# Building a minibinder around a histidine of an MJ1316 domain

A histidine sits at the end of a helix, just ahead of an Asp-Pro-Ser loop, in the MJ1316 RNA cyclic group end recognition domain-containing protein from Methanomicrobiales. This surface is the target of a 79-residue helical minibinder. All structures and binding outcomes here are computed, and none comes from an experiment.

Target sequence: MRTSQALLLRYRHDPSFEFSRVLVTYVDRGAPGDLSSVGGGEIVRLGPGFFDVLREERAVTVPYHRIRRISYDGVVVWEKE

Starting binder: SYARRIFENLKELFEFVAEELSDEVKSRLEQKIRQIQSLLEQGKESEAQAILQAFQSELFSNVMKIAAEEDEEEEEENQ

The two are predicted to dock like this:
Amino acid sequence: MRTSQALLLRYRHDPSFEFSRVLVTYVDRGAPGDLSSVGGGEIVRLGPGFFDVLREERAVTVPYHRIRRISYDGVVVWEKE
Amino acid sequence: SYARRIFENLKELFEFVAEELSDEVKSRLEQKIRQIQSLLEQGKESEAQAILQAFQSELFSNVMKIAAEEDEEEEEENQ
Repeated sequence: MRTSQALLLRYRHDPSFEFSRVLVTYVDRGAPGDLSSVGGGEIVRLGPGFFDVLREERAVTVPYHRIRRISYDGVVVWEKE
Repeated sequence: SYARRIFENLKELFEFVAEELSDEVKSRLEQKIRQIQSLLEQGKESEAQAILQAFQSELFSNVMKIAAEEDEEEEEENQ
């Protein structure tokens, strides 16, 4: 699995973290700057090669390889170069 | 209980990643699961929590190791 997936799994399942404090920034063609951000509270599933986000009452599937940055509690913890 | 809730959450993660673990690591983690389940059934929460902390530490260490190994393989393929 990718490091981005492993970090999300840790923040989701480690009791010392609050998943709602996670922010994921990913490539989203058509969005301003071709990037979108979602909070942990909007991530409805961490799948085998993708995660599902709730956007305007719809689940949207995003591959982990589109993730550009993960922050926790406002601090960047991982960033793709 | 608190310990049972944490245990069920971590067991869900284990089942999700089990096929990516080595047989040796998987066997050790399964043994800890059985110990935790038995202790919780006996009402021995403090003893279960001690094993649960070891289970949690080993599980996350191996998840991060799997990710690091896959990132290295991907870099080699892209070179």

The binder's first and third helices meet around target His13 and run along the target helix to its N-terminal Met1. Each mutant is made from, and compared with, the best binder so far, called the parent.

## The target's first helix, from Thr3 to His13

What happens when binder Ala67 changes to Val? The mutant scores far below the parent. Alanine rests against target Thr3, whereas with valine the binder cannot be placed reliably. A branched side chain may be too bulky where the helices approach so closely.

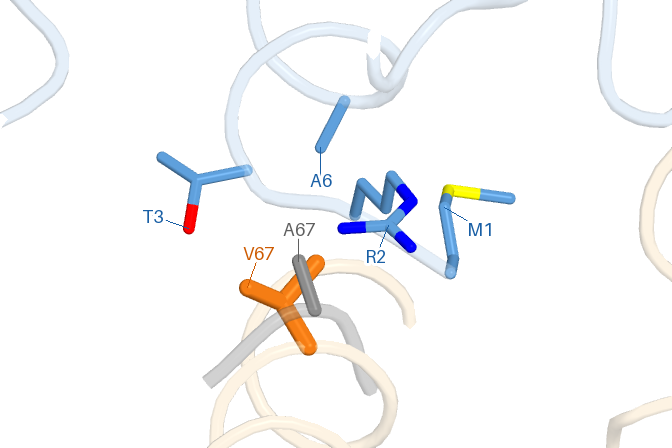
Ala67 to Val near target Met1, Arg2, Thr3 and Ala6, with the old side chain gray, the new one orange and target residues blue. Here and below, any dashes link polar atoms that lie close in one sampled model; the text goes by what most predictions agree on, which may be fewer bonds.

How does binder Phe60 to Lys fare? It is predicted to diminish binding sharply. The ring lies against target Arg10, His13 and Asp14, and the mutant has no dependable docking arrangement. Lysine could in principle pair with Asp14, but probably cannot replace the broad aromatic surface.

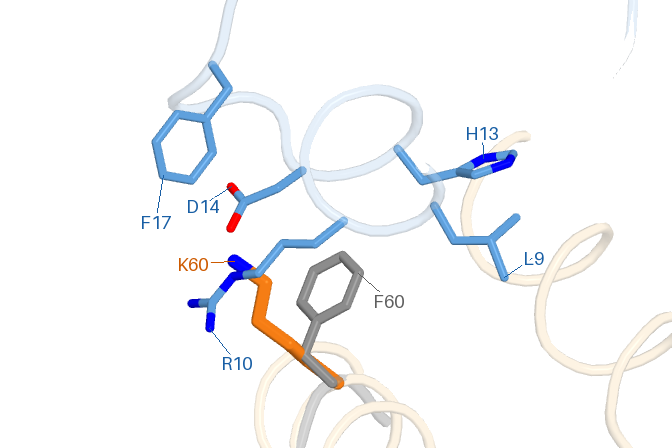
Phe60 to Lys, overlaid on the parent's pose, with target Leu9, Arg10, His13, Asp14 and Phe17.

What does binder Leu10 to Asp do? This mutant scores far below the parent. Leucine nestles against target His13, which aspartate only grazes, and binder Gln56 loses its hydrogen bond to target Asp14. A charge seems poorly suited to this spot on the binder's first helix.

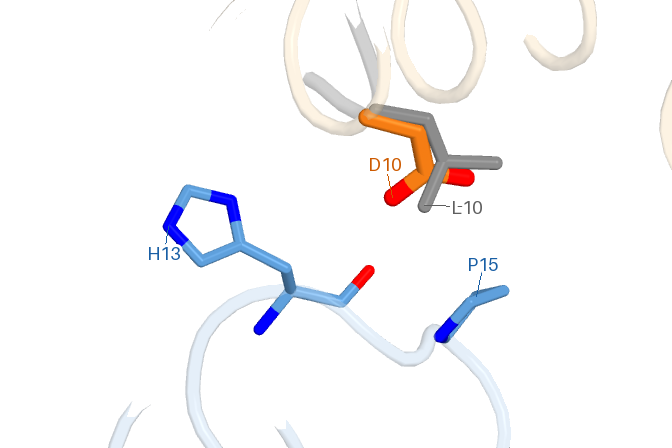
Leu10 to Asp beside target His13 and Pro15.

And the opposite charge, binder Leu10 to Lys? The mutation is predicted to diminish binding greatly. Where leucine meets target His13 in the parent, the mutant gives no trustworthy complex to inspect. With both charges faring badly, the position likely needs a nonpolar side chain.

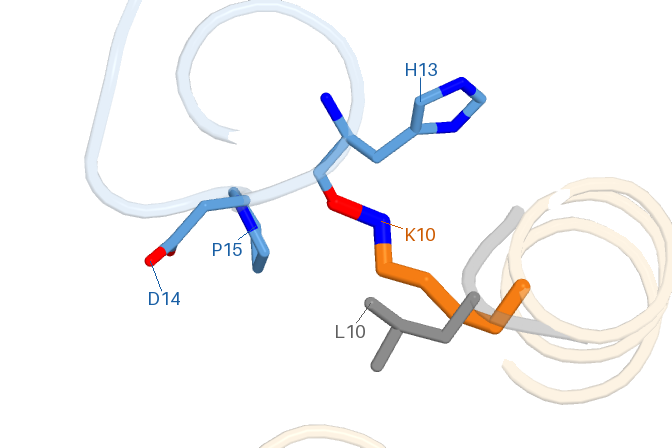
Leu10 to Lys beside target His13, Asp14 and Pro15.

What comes of binder Leu13 to Ala? It scores above the parent and is carried forward. Leucine touches target Leu9 and His13, while alanine keeps only the histidine. Binder Gln56 gains packing against target Asp14, though binder Leu10 eases off target His13 and binder Val63 off target Met1. The smaller residue may let the helices settle differently, but the contacts alone do not explain the gain.

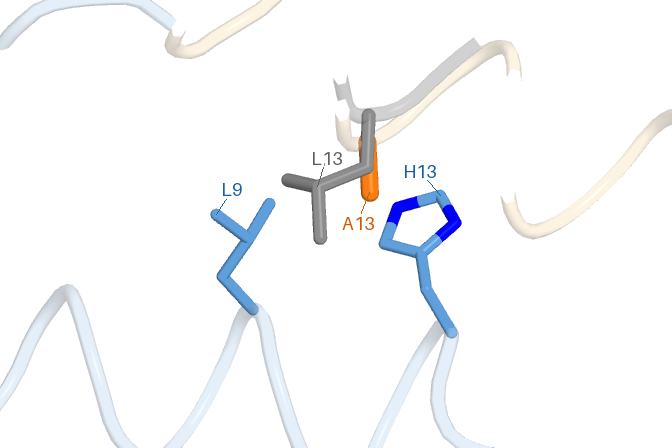
Leu13 to Ala facing target Leu9 and His13.

How does this parent respond to Ala67 to Gln? The mutant scores far below it. The close fit of alanine to target Thr3 gives way to an uncertain placement of the binder. Glutamine and valine differ in shape and polarity, so size is the likely shared problem.

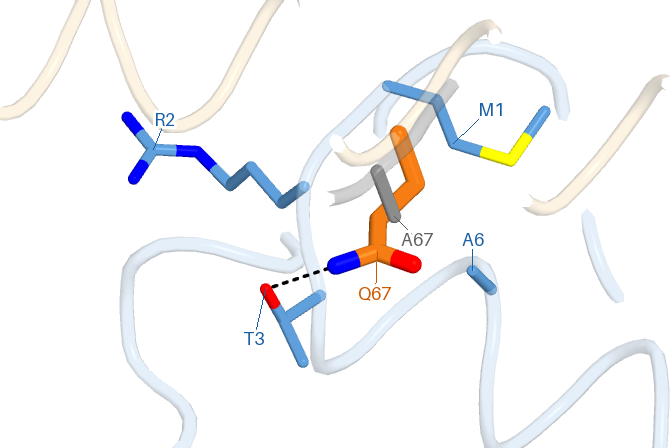
Ala67 to Gln near target Met1, Arg2, Thr3 and Ala6.

What about binder Phe60 to Leu? It is predicted to diminish binding steeply. Leucine still reaches target Arg10, His13 and Asp14, and binder Leu10 and Val63 regain their earlier contacts. However, binder Ile6 leaves target Pro15, and binder Asn9 loses its hydrogen bonds to target His13. The ring may help seat the neighboring helix.

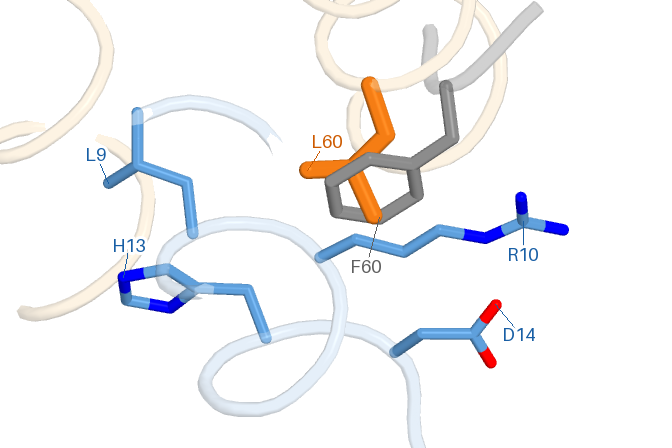
Phe60 to Leu among target Leu9, Arg10, His13 and Asp14.

What does binder Phe60 to Lys do with Ala13 in place? Once more it scores far below the parent. No convincing complex emerges without the ring against target Arg10, His13 and Asp14, suggesting that the need for it persists.

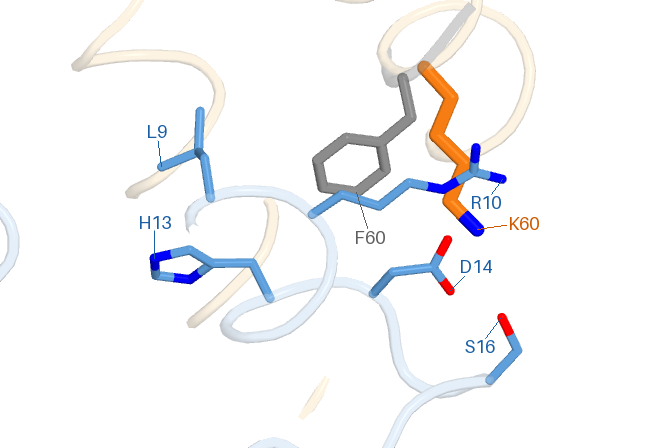
Phe60 to Lys, superimposed on the parent's pose, with target Leu9, Arg10, His13, Asp14 and Ser16.

## Target His13 and the loop beyond it

What follows from binder Asn9 to Ser? The mutation is predicted to boost binding and joins the parent. Serine keeps asparagine's hydrogen bonds to target His13, including the backbone one, while giving up the packing against it. The shorter side chain perhaps makes these bonds with less strain or less loss of freedom.

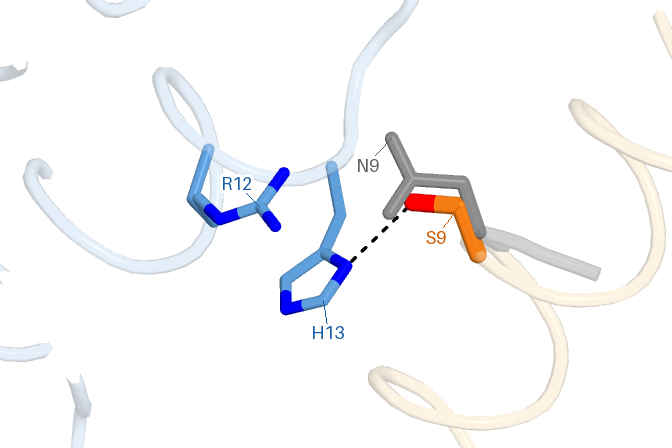
Asn9 to Ser next to target Arg12 and His13.

How does binder Gln56 to Lys compare? It scores above the parent and replaces it. Glutamine's hydrogen bond to target Asp14 becomes a salt bridge, packing against target Asp14 and Pro15 remains, and a hydrogen bond to target Ser16 appears. A positive charge on a flexible chain plausibly suits this acidic, polar loop.

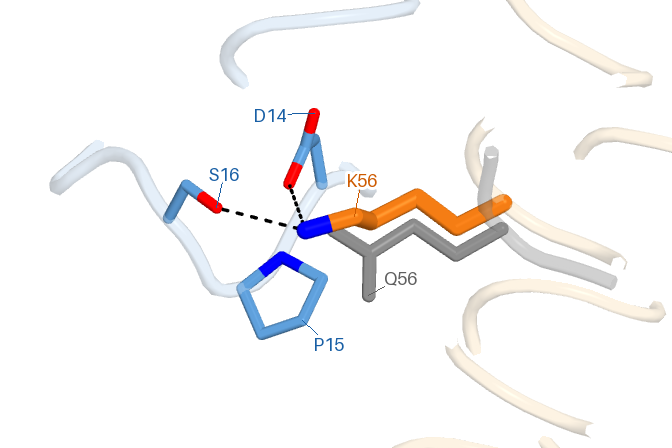
Gln56 to Lys at target Asp14, Pro15 and Ser16.

## The binder's second and third helices

What is the effect of binder Met64 to Phe? The mutant scores about level with the parent, so methionine stays. Phenylalanine keeps the contacts with target Ala6 and Leu7 and adds Arg10, while binder Phe16 reaches target Met1. In exchange, binder Lys56 loses target Pro15 and Ser16, and binder Phe60 loses target Asp14. Gains and losses may cancel.

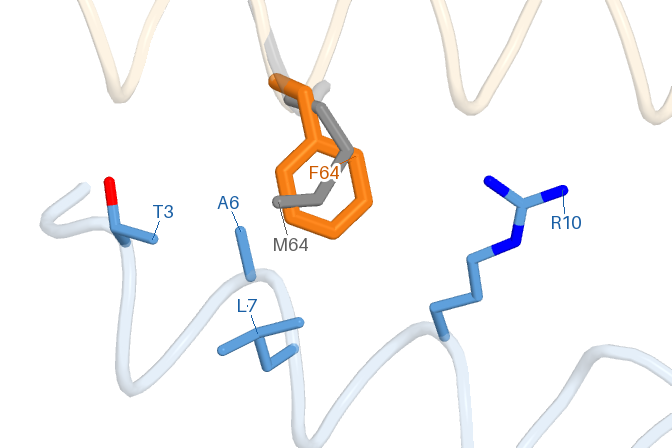
Met64 to Phe against target Thr3, Ala6, Leu7 and Arg10.

Where does binder Ser38 to Ala land? Predicted binding is essentially unchanged, and the mutation is not kept. The position lies on the second helix, where neither residue makes lasting contact with the target.

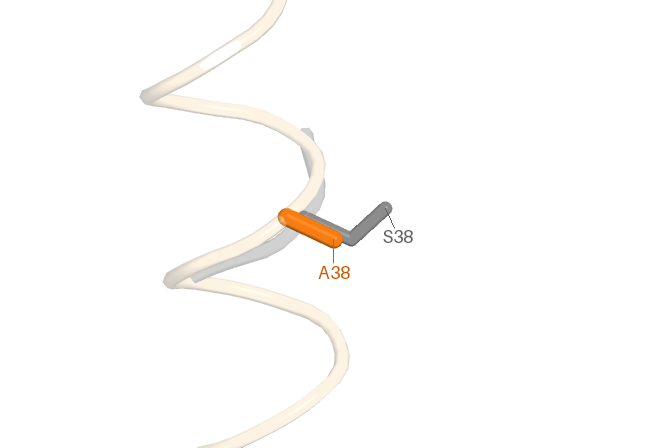
Ser38 to Ala, with no target residue near enough to draw.

What if binder Lys56 changes to Arg? It scores on a par with the parent, which retains lysine. Arginine preserves the salt bridge to target Asp14 and the packing on Asp14 and Pro15. It drops the bond to target Ser16 and nears the like charge of target Arg10, so the salt bridge appears to be what counts most.

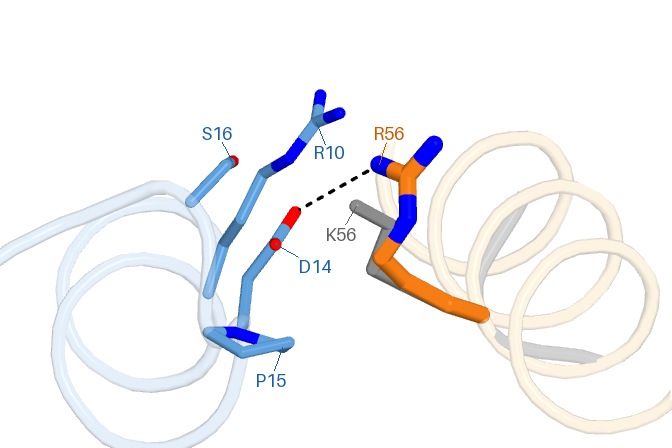
Lys56 to Arg with target Arg10, Asp14, Pro15 and Ser16.

How does Phe60 to Leu behave in a binder carrying Ser9 and Lys56? It again scores far below the parent. Both side chains touch target Arg10 and Asp14. Binder Leu10 recovers target His13 and binder Val63 recovers target Met1, while binder Lys56 loses its bond to target Ser16. These shifts hardly account for so large a drop, which may reflect the ring's size and flatness.

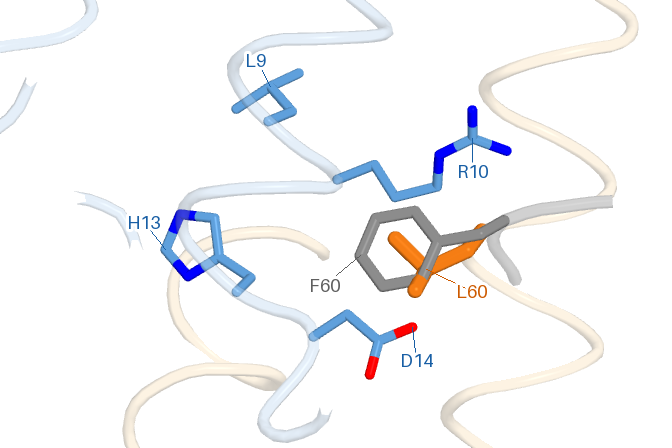
Phe60 to Leu surrounded by target Leu9, Arg10, His13 and Asp14.

## Along the binder's first helix

What results from binder Glu12 to Gln? The two designs score much alike, and glutamate remains. Either side chain leans on target His13, so this contact seems not to depend on a negative charge.

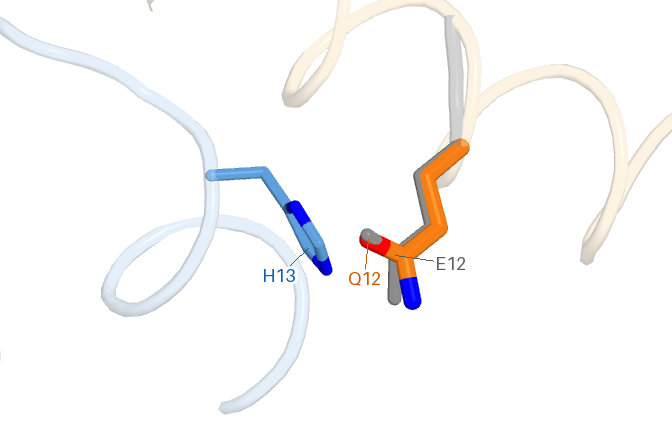
Glu12 to Gln alongside target His13.

How about binder Phe16 to Trp? This mutation is predicted to diminish binding. Both rings cover target Leu9, Gly47 and Pro48, leaving no lost contact to blame. The larger indole may simply fit the patch less comfortably.

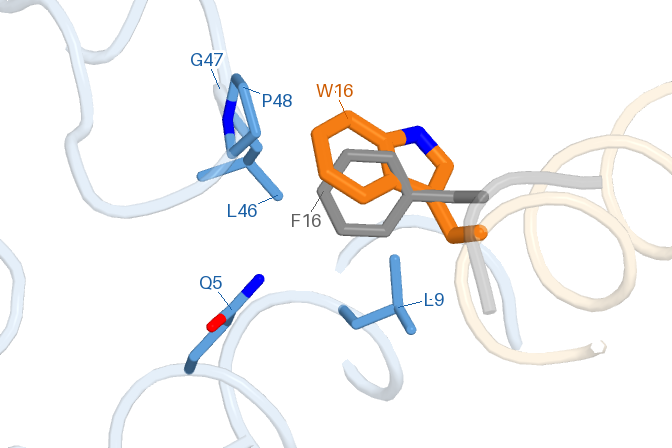
Phe16 to Trp near target Gln5, Leu9, Leu46, Gly47 and Pro48.

What does binder Leu10 to Asn bring? The mutant scores far below the parent. Leucine here only brushes target His13 and Pro15, and asparagine is just as loosely in touch with His13 and Asp14. Since aspartate and lysine also fare badly, leucine may matter chiefly as hydrophobic support for the binder's own fold.

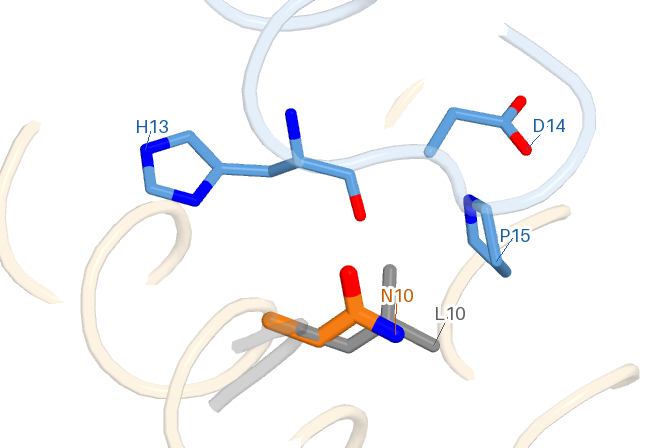
Leu10 to Asn close to target His13, Asp14 and Pro15.

## The whole interface

The best design combines Leu13 to Ala, Asn9 to Ser and Gln56 to Lys. It scores far above the starting binder, and its interface is predicted with confidence.

Final binder: SYARRIFESLKEAFEFVAEELSDEVKSRLEQKIRQIQSLLEQGKESEAQAILQAFKSELFSNVMKIAAEEDEEEEEENQ

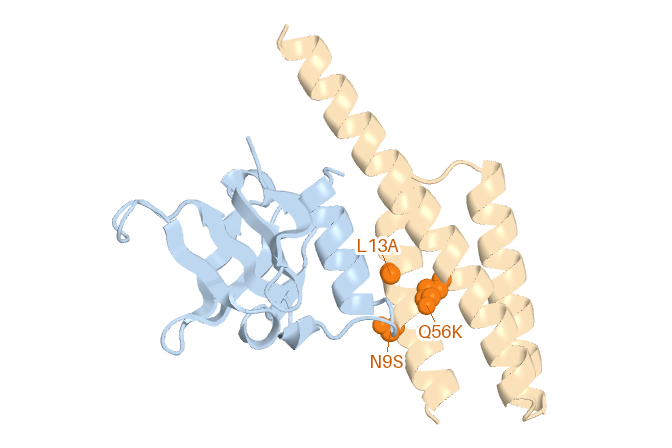
The final complex, with the target pale blue, the binder pale orange and the side chains that differ from the start as orange spheres.

What does this target want from a binder? Around target His13, the predictions favor small binder residues: a hydrogen-bonding serine at 9 and an alanine at 13, with either glutamate or glutamine at 12. They favor phenylalanine at 60 against target Arg10 and Asp14, a lysine or arginine at 56 to pair with that aspartate, and phenylalanine at 16 over target Leu9, Gly47 and Pro48.

Toward the target's N-terminus, they favor alanine at binder position 67 and accept methionine or phenylalanine at 64. Binder Glu20 and Glu70 hydrogen-bond to the backbone of target Met1, binder Asp71 bonds to target Thr3, and binder Glu74 pairs with target Arg2, although no mutant tests these contacts.

The predictions argue against a larger residue at 67, leucine or lysine at 60, tryptophan at 16, and a polar or charged replacement for binder Leu10, however lightly that leucine touches the target.